Biochemist: What are we starting from, and how does it sit?

The target is a transposase, or possibly one domain of it: MEEKYLYQLAEFVLPGDVLHYFSIVNIESNSSLLRIYLDEKMEKELSDDLHFESKGFMAAVEVTDFPIRDHKVILVLRRRRWVDIRTGKSFSLPLQIDITASGVRYSKEFGAFLKETYGDIPSDLPYT

The binder is a nanobody, numbered sequentially along its chain: EVQLVESGGGLVQAGGSLRLSCAASGSISTIVTSRWYRQAPGKQRELVASITSDGDTNYVDSVKGRFTISRDNAENTLYLQMNSLKPEDTAVYYCWDLREDGIYNRYWGQGTQVTVSS

The predicted pose of the binder on its target:
């Protein structure tokens, strides 16, 4: 019962739909920073197919999201790496959601908020 | 971008046949593999058949020997010949492509209804 409400809260706090495609695998924090580690879920369409193998993850990408209380929030995202067995080619499928704003360092929602608040997306945040 | 449009669904009596088509249009790219999926009411979507760019085919056991997947590369069209249809084959049928042009992309059709009456 309580676990259901914690998940609902996490969905509300994190960028829209991210928990449909990513799993939280670790959280690190200090007095001013929260790092949320998110790994792409195993893709059913590829994992059920003998032509493709999951070969771990691509390099992590960091995305700045809305702060939570007095903590800066960094999302640490890893995309799954797949290999096409017939060709040996590595790949990731394009995301079905837009997590980042154009120009990459901010979540889509946070970037939109910054643009509305400041008229543009700042290169330095007031509290980073 | 590639758009996939299914056709050929409909109502058919048990023991009958249907041929589904999935036409690809738009910015056509190289096929890696093509598949048919189906989803019956209240059930999860399931794989029915697949065909690779090399023509290697696979089928789920429940349709093996009754369904045949094929592709016409000149017409960019995927087919599913469905014979000896059973009421349990009733579902929305979706085509699915994995394609590449430097990066891999997947595409879904919107689905076509197949209803098999007893």
């Amino acid at each position: 019962m309580e676990e259901k409400y914690l998940y609902q809260l996490a969905e509300f706090v994190l960028p829209g739909d991210v928990l449909h495609y990513f799993s939280i695998v670790n959280i690190e924090s200090n007095s001013s920073l929260l790092r949320i580690y998110l790994d792409e879920k195993m893709e059913k369409e590829l994992s059920d197919d003998l032509h493709f193998e999951s070969k771990g993850f691509m390099a992590a990408v960091e995305v700045t999201d809305f702060p939570i209380r007095d903590h800066k929030v960094i999302l640490v995202l890893r995309r799954r790496r797949w290999v096409d067995i017939r060709t040996g080619k590595s790949f990731s499928l394009p995301l079905q959601i837009d997590i980042t704003a154009s120009g990459v360092r901010y979540s889509k929602e946070f970037g939109a908020f910054l643009k509305e608040t400041y008229g543009d997306i700042p290169s330095d945040l007031p509290y980073t | 971008e590639v758009q996939l449009v299914e056709s050929g669904g409909g109502l058919v009596q048990a023991g009958g046949s249907l041929r589904l088509s999935c036409a690809a249009s738009g910015s056509i790219s190289t096929i890696v593999t093509s598949r048919w999926y189906r989803q019956a009411p209240g059930k999860q979507r399931e794989l029915v058949a697949s065909i690779t760019s090399d023509g290697d085919t696979n089928y789920v056991d429940s349709v093996k020997g009754r369904f045949t997947i094929s592709r016409d590369n000149a017409e960019n069209t995927l087919y599913l010949q469905m014979n000896s249809l059973k009421p349990e084959d009733t579902a929305v049928y979706y085509c699915w492509d994995l394609r590449e042009d430097g990066i891999y992309n997947r595409y879904w059709g919107q689905g076509t209804q197949v209803t098999v009456s007893s």

Structural biologist: The binder's CDR1 and CDR2 lie against target Asp49, His51, Phe52 and Arg86. Its CDR3 reaches from the target's helical Glu45 across to the strand residues Asp84, Lys89 and Phe91. These structures and their binding effects, however plausible, are computed rather than measured.

Biochemist: With that as the template, take binder valine 32 to glutamate and arginine 106 to isoleucine. Beneficial, detrimental or neutral?

Structural biologist: Predicted to be detrimental. In CDR1, Val32 packs against target Phe52, while Arg106 in CDR3 forms salt bridges with target Glu43 and Glu45. The variant has no reliable pose. Either burying a charge or losing those bridges could be responsible.

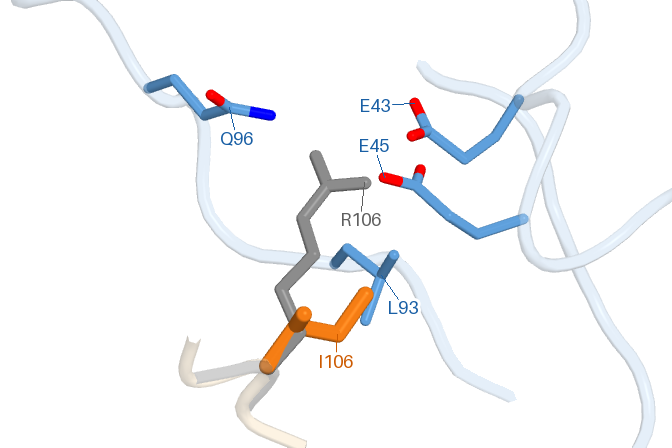
Arginine 106 to isoleucine, overlaid on the earlier pose near target Glu43 and Glu45, with the old side chain gray, the new one orange and target residues blue. Only one of the repeated predictions is pictured each time, with dashes for its possible hydrogen bonds; the text counts only contacts that most of the models share.

Biochemist: Are threonine 33 to isoleucine and arginine 106 to isoleucine together an improvement or a regression?

Structural biologist: A predicted regression. The template's Thr33, in CDR1, rests on target Phe52, but this variant cannot be placed with confidence. Both rounds remove Arg106, which makes it a suspect, though neither isolates it.

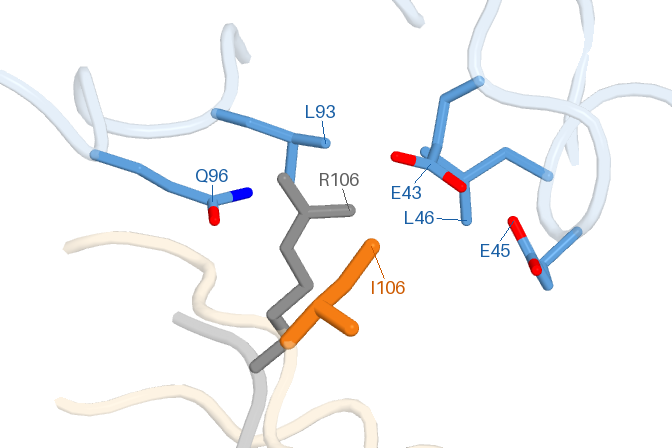
Arginine 106 to isoleucine, with target Glu43, Glu45, Leu93 and Gln96.

Biochemist: Is complex formation favoured or disfavoured by tyrosine 104 to valine?

Structural biologist: Disfavoured, in the prediction. This CDR3 tyrosine hydrogen-bonds to target Asp84 and packs against it, Lys89 and Phe91. No dependable pose emerges for valine, which is probably too short and lacks a polar tip.

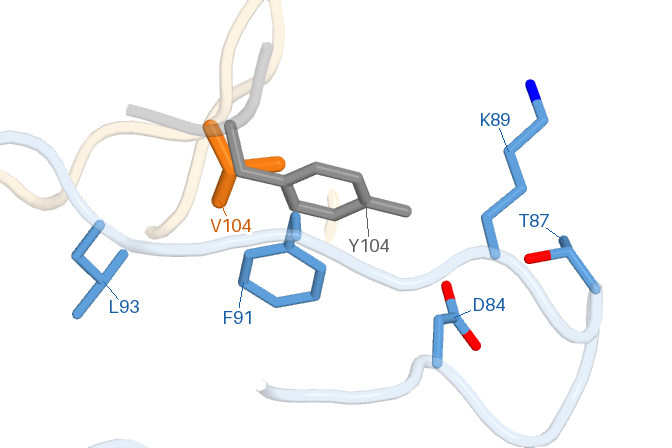
Tyrosine 104 to valine, with target Asp84, Lys89 and Phe91.

Biochemist: Does tyrosine 104 to phenylalanine damage binding?

Structural biologist: It does; predicted binding suffers. The pose is again uncertain. Phenylalanine keeps the ring and drops only the hydroxyl, so I infer that the hydrogen bond to target Asp84 matters.

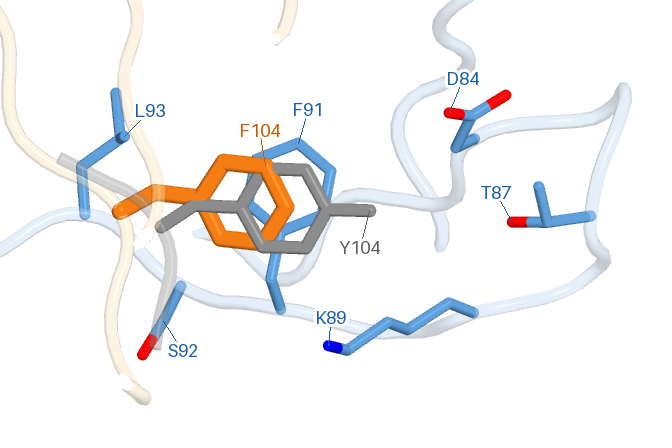
Tyrosine 104 to phenylalanine, with target Asp84, Lys89 and Phe91.

Biochemist: How would you label glutamate 100 to alanine plus asparagine 105 to histidine?

Structural biologist: Neutral, as computed, so the template stays. In CDR3, Glu100 pairs with target Lys89 and Asn105 leans on target Pro94. Alanine cannot make that salt bridge, but without a trustworthy pose the contacts don't explain the tie.

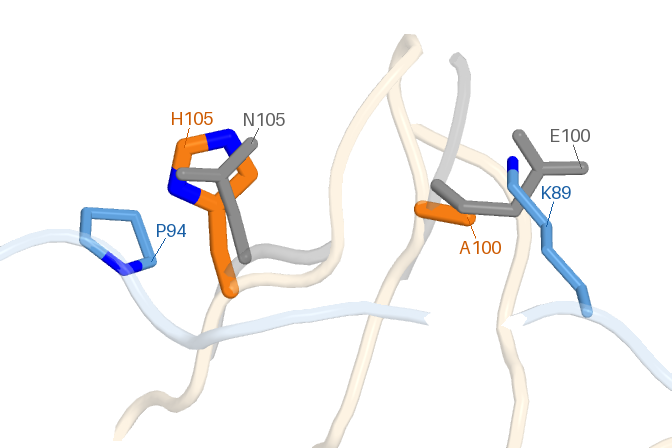
Glutamate 100 to alanine and asparagine 105 to histidine, with target Lys89 and Pro94.

Biochemist: Do arginine 35 to lysine and threonine 52 to aspartate make an improvement or a regression?

Structural biologist: A predicted improvement, and both enter the template. Lys35 in CDR1 keeps arginine's salt bridge to target Asp49 and hydrogen bond to the target's Glu45 backbone. In CDR2, Thr52 packs on target His51, whereas Asp52 pairs with the oppositely charged target Arg86.

Elsewhere, binder Tyr37 meets target Glu45 and binder Trp96 meets target Leu46. Binder Arg106 loses its Glu45 bridge but gains a hydrogen bond to the target's Pro94 backbone. This round cannot divide the credit between the mutations.

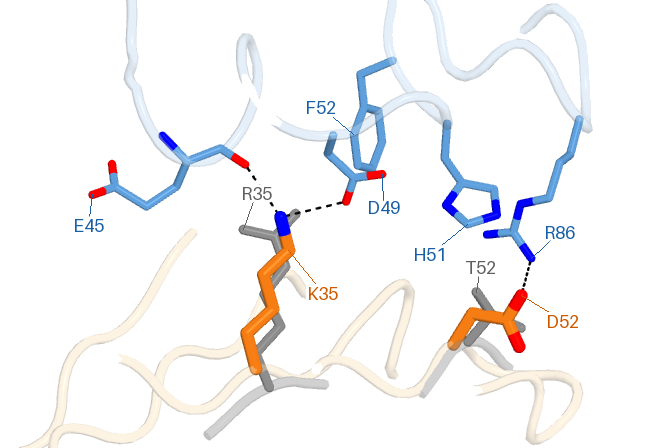
Arginine 35 to lysine and threonine 52 to aspartate, with target Glu45, Asp49, His51 and Arg86.

Biochemist: Does tyrosine 104 to arginine favour or disfavour the complex?

Structural biologist: Neither; predicted formation is essentially unaffected, and tyrosine stays. Arginine swaps the hydrogen bond to target Asp84 for a salt bridge and still packs on target Phe91, though no longer on Lys89. Unlike valine or phenylalanine, it offers both length and a polar partner for Asp84, which may be why it is tolerated.

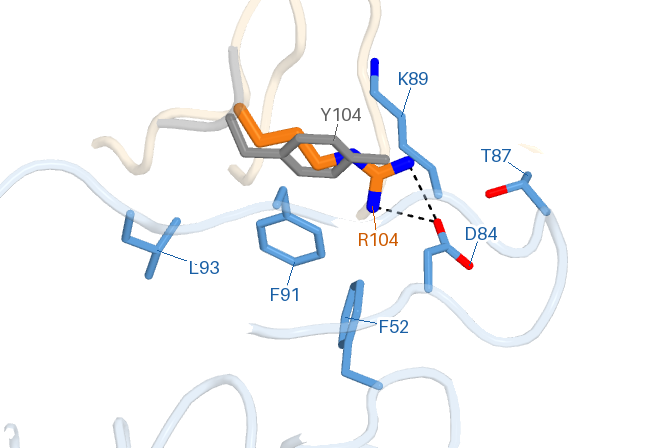
Tyrosine 104 to arginine, with target Asp84, Lys89 and Phe91.

Biochemist: Is threonine 33 to valine harmful to binding?

Structural biologist: It isn't; modelled binding improves, and valine joins the template. By now Thr33 only grazes target Asp49 and Phe52. Valine packs properly against that phenylalanine, and binder Asp52 gains packing on target His51. A methyl in place of a hydroxyl probably suits the aromatic surface while keeping the same shape.

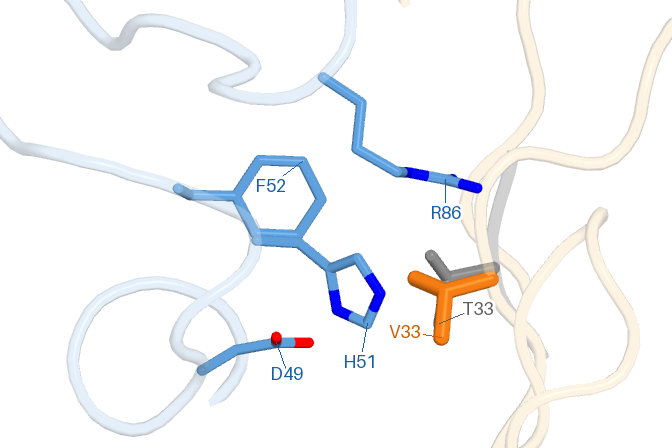
Threonine 33 to valine, with target Asp49, His51 and Phe52.

Biochemist: Is aspartate 52 to threonine, a reversion, beneficial, detrimental or neutral?

Structural biologist: Neutral in the prediction, so aspartate remains. Threonine still packs against target His51 and Arg86 but gives up the hydrogen bond to one and the salt bridge to the other. Binder Asp56 picks up a hydrogen bond to His51, perhaps compensating. This hints that Lys35 contributes more to the earlier gain, although the background now differs.

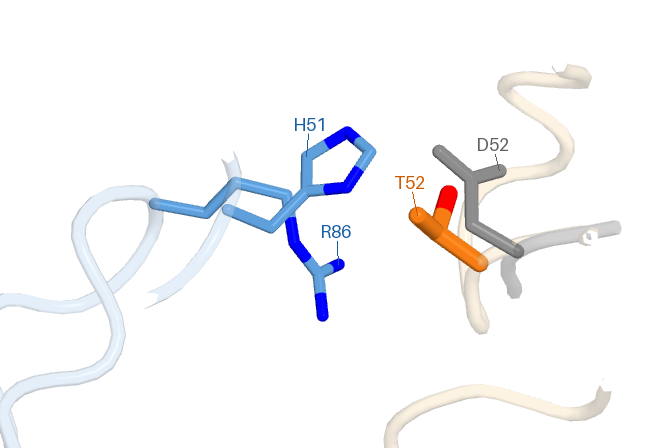
Aspartate 52 to threonine, with target His51 and Arg86.

Biochemist: Improvement or regression for leucine 98 to isoleucine?

Structural biologist: A computed improvement, carried into the template. Leucine at this CDR3 position packs on target Phe52, while isoleucine reaches both Phe52 and Leu46. Binder Val33 also gains contact with target His51. Branching nearer the backbone seems to fit this hydrophobic patch better.

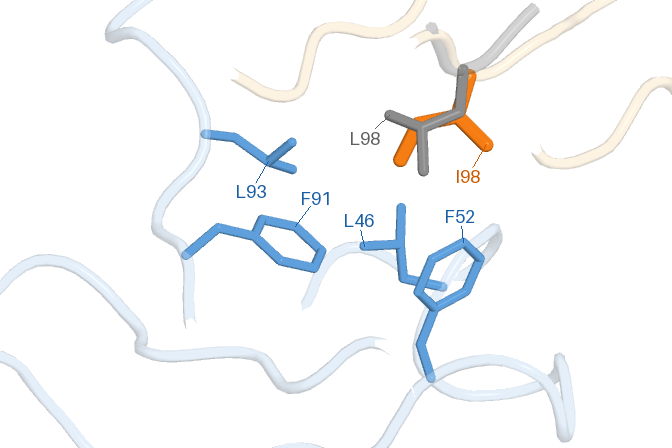
Leucine 98 to isoleucine, with target Leu46 and Phe52.

Biochemist: Is the complex favoured or disfavoured by aspartate 54 to lysine with isoleucine 98 to arginine?

Structural biologist: Strongly disfavoured, by prediction. Asp54 in CDR2 forms a salt bridge with target Arg86, and Ile98 covers target Leu46 and Phe52. No credible pose is found for the variant. Lysine could repel Arg86, and arginine would bring charge into a greasy patch, but their effects cannot be separated.

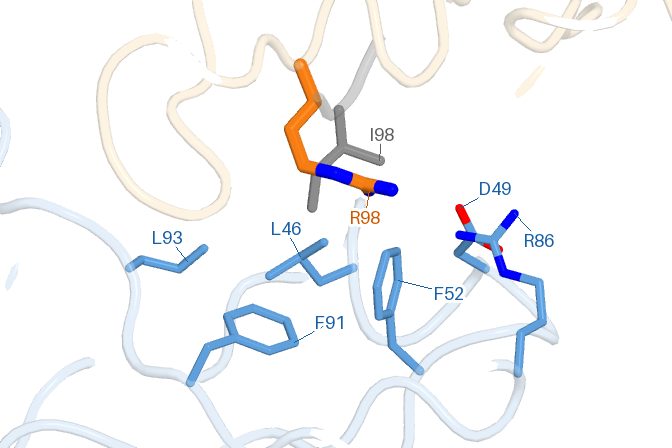
Isoleucine 98 to arginine, with target Leu46, Phe52 and Arg86.

Biochemist: Do isoleucine 103 to leucine and tyrosine 104 to serine damage binding?

Structural biologist: They do; predicted binding suffers badly. Ile103 in CDR3 only brushes target Pro94, whereas Tyr104 engages target Asp84, Lys89 and Phe91. The variant's placement is unresolved. I suspect serine holds its hydroxyl too close to the backbone to reach Asp84, though the leucine may contribute.

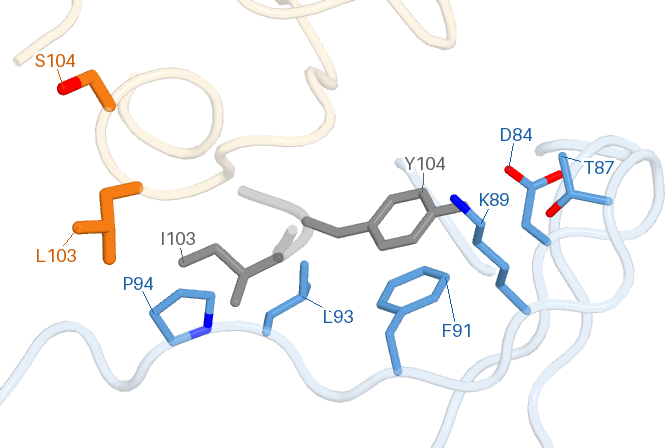
Isoleucine 103 to leucine and tyrosine 104 to serine, overlaid on the earlier pose near target Asp84, Phe91 and Pro94.

Biochemist: Which label fits arginine 106 to alanine?

Structural biologist: Detrimental, as modelled. Alanine keeps contact with target Leu93 but loses the salt bridge to Glu43, the packing on Gln96 and the hydrogen bond to the Pro94 backbone. Binder Ile98 also shifts from target Leu46 to Phe91. This isolates position 106 and, consistent with both isoleucine variants, suggests that a long, positive side chain matters there.

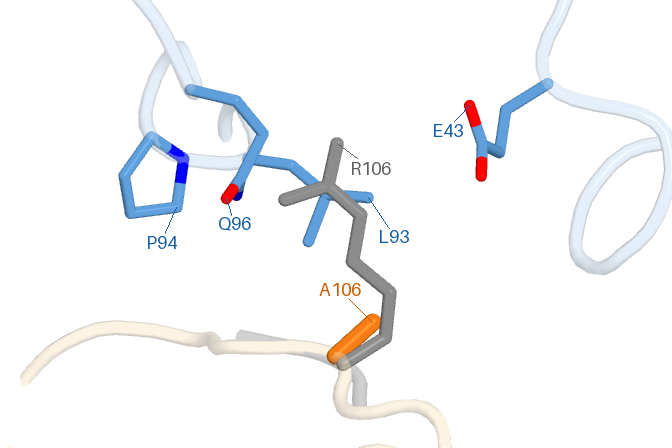
Arginine 106 to alanine, with target Glu43, Leu93, Pro94 and Gln96.

Biochemist: Is tyrosine 104 to leucine with asparagine 105 to aspartate an improvement or a regression?

Structural biologist: A large predicted regression. Leucine retains target Phe91 but loses Asp84 and Lys89, and binder Ile98 leaves target Leu46. Asp105 rests on target Pro94 just as asparagine does. The lost contacts point toward position 104, but the added negative charge could also cost something.

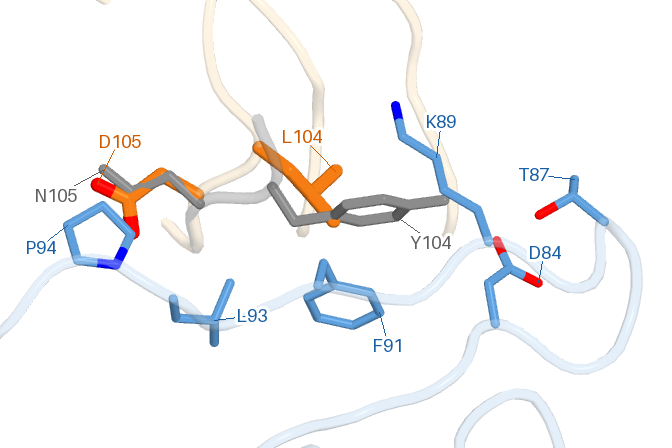
Tyrosine 104 to leucine and asparagine 105 to aspartate, with target Asp84, Lys89, Phe91 and Pro94.

Biochemist: Does isoleucine 98 to proline favour or disfavour complex formation?

Structural biologist: It is predicted to disfavour it strongly. Isoleucine spans target Leu46 and Phe52, and with proline no convincing pose appears. Proline has less reach, restricts the backbone and lacks an amide hydrogen, so it may both weaken that packing and distort CDR3.

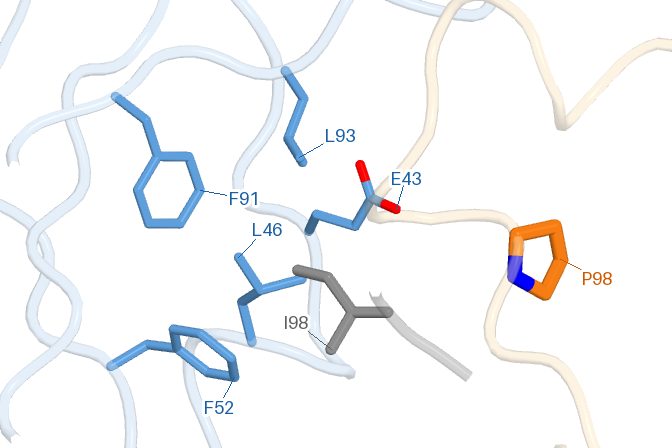
Isoleucine 98 to proline, overlaid on the earlier pose near target Leu46 and Phe52.

Biochemist: Which design comes out best overall?

Structural biologist: The template carrying threonine 33 to valine, arginine 35 to lysine, threonine 52 to aspartate and leucine 98 to isoleucine. It is predicted to bind far better than the starting design, with moderate confidence in the interface.

Its sequence is: EVQLVESGGGLVQAGGSLRLSCAASGSISTIVVSKWYRQAPGKQRELVASIDSDGDTNYVDSVKGRFTISRDNAENTLYLQMNSLKPEDTAVYYCWDIREDGIYNRYWGQGTQVTVSS

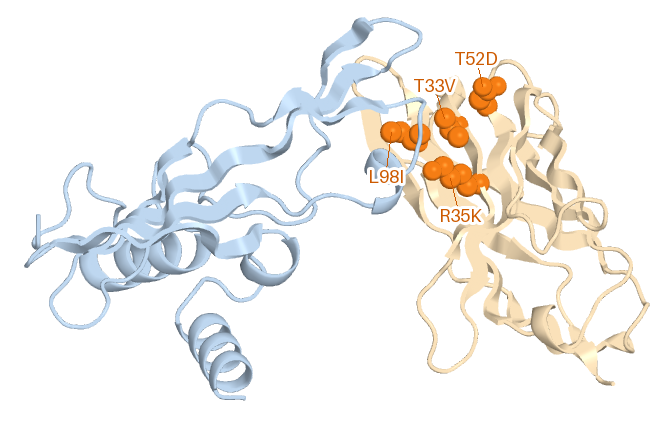
The whole final complex, with the target pale blue, the binder pale orange and side chains that differ from the start as orange spheres.

Biochemist: So what does this target want from a binder?

Structural biologist: The predictions favour compact, branched hydrophobic side chains around target Leu46 and Phe52, namely binder Val33 and Ile98, alongside the original Val32. They favour positive charge toward the target's acidic residues, with binder Lys35 facing Asp49 and Arg106 facing Glu43. Binder position 104 appears to need a long side chain that packs on target Phe91 and bonds to Asp84, as tyrosine and arginine do. Near target Arg86, binder Asp54 supplies a salt bridge, while position 52 accepts aspartate or threonine.

They argue against proline at binder position 98, short or wholly nonpolar side chains at 104, and removing arginine at 106. Charges at 32 or 98 and lysine at 54 also look unfavourable, though that evidence comes only from paired mutations.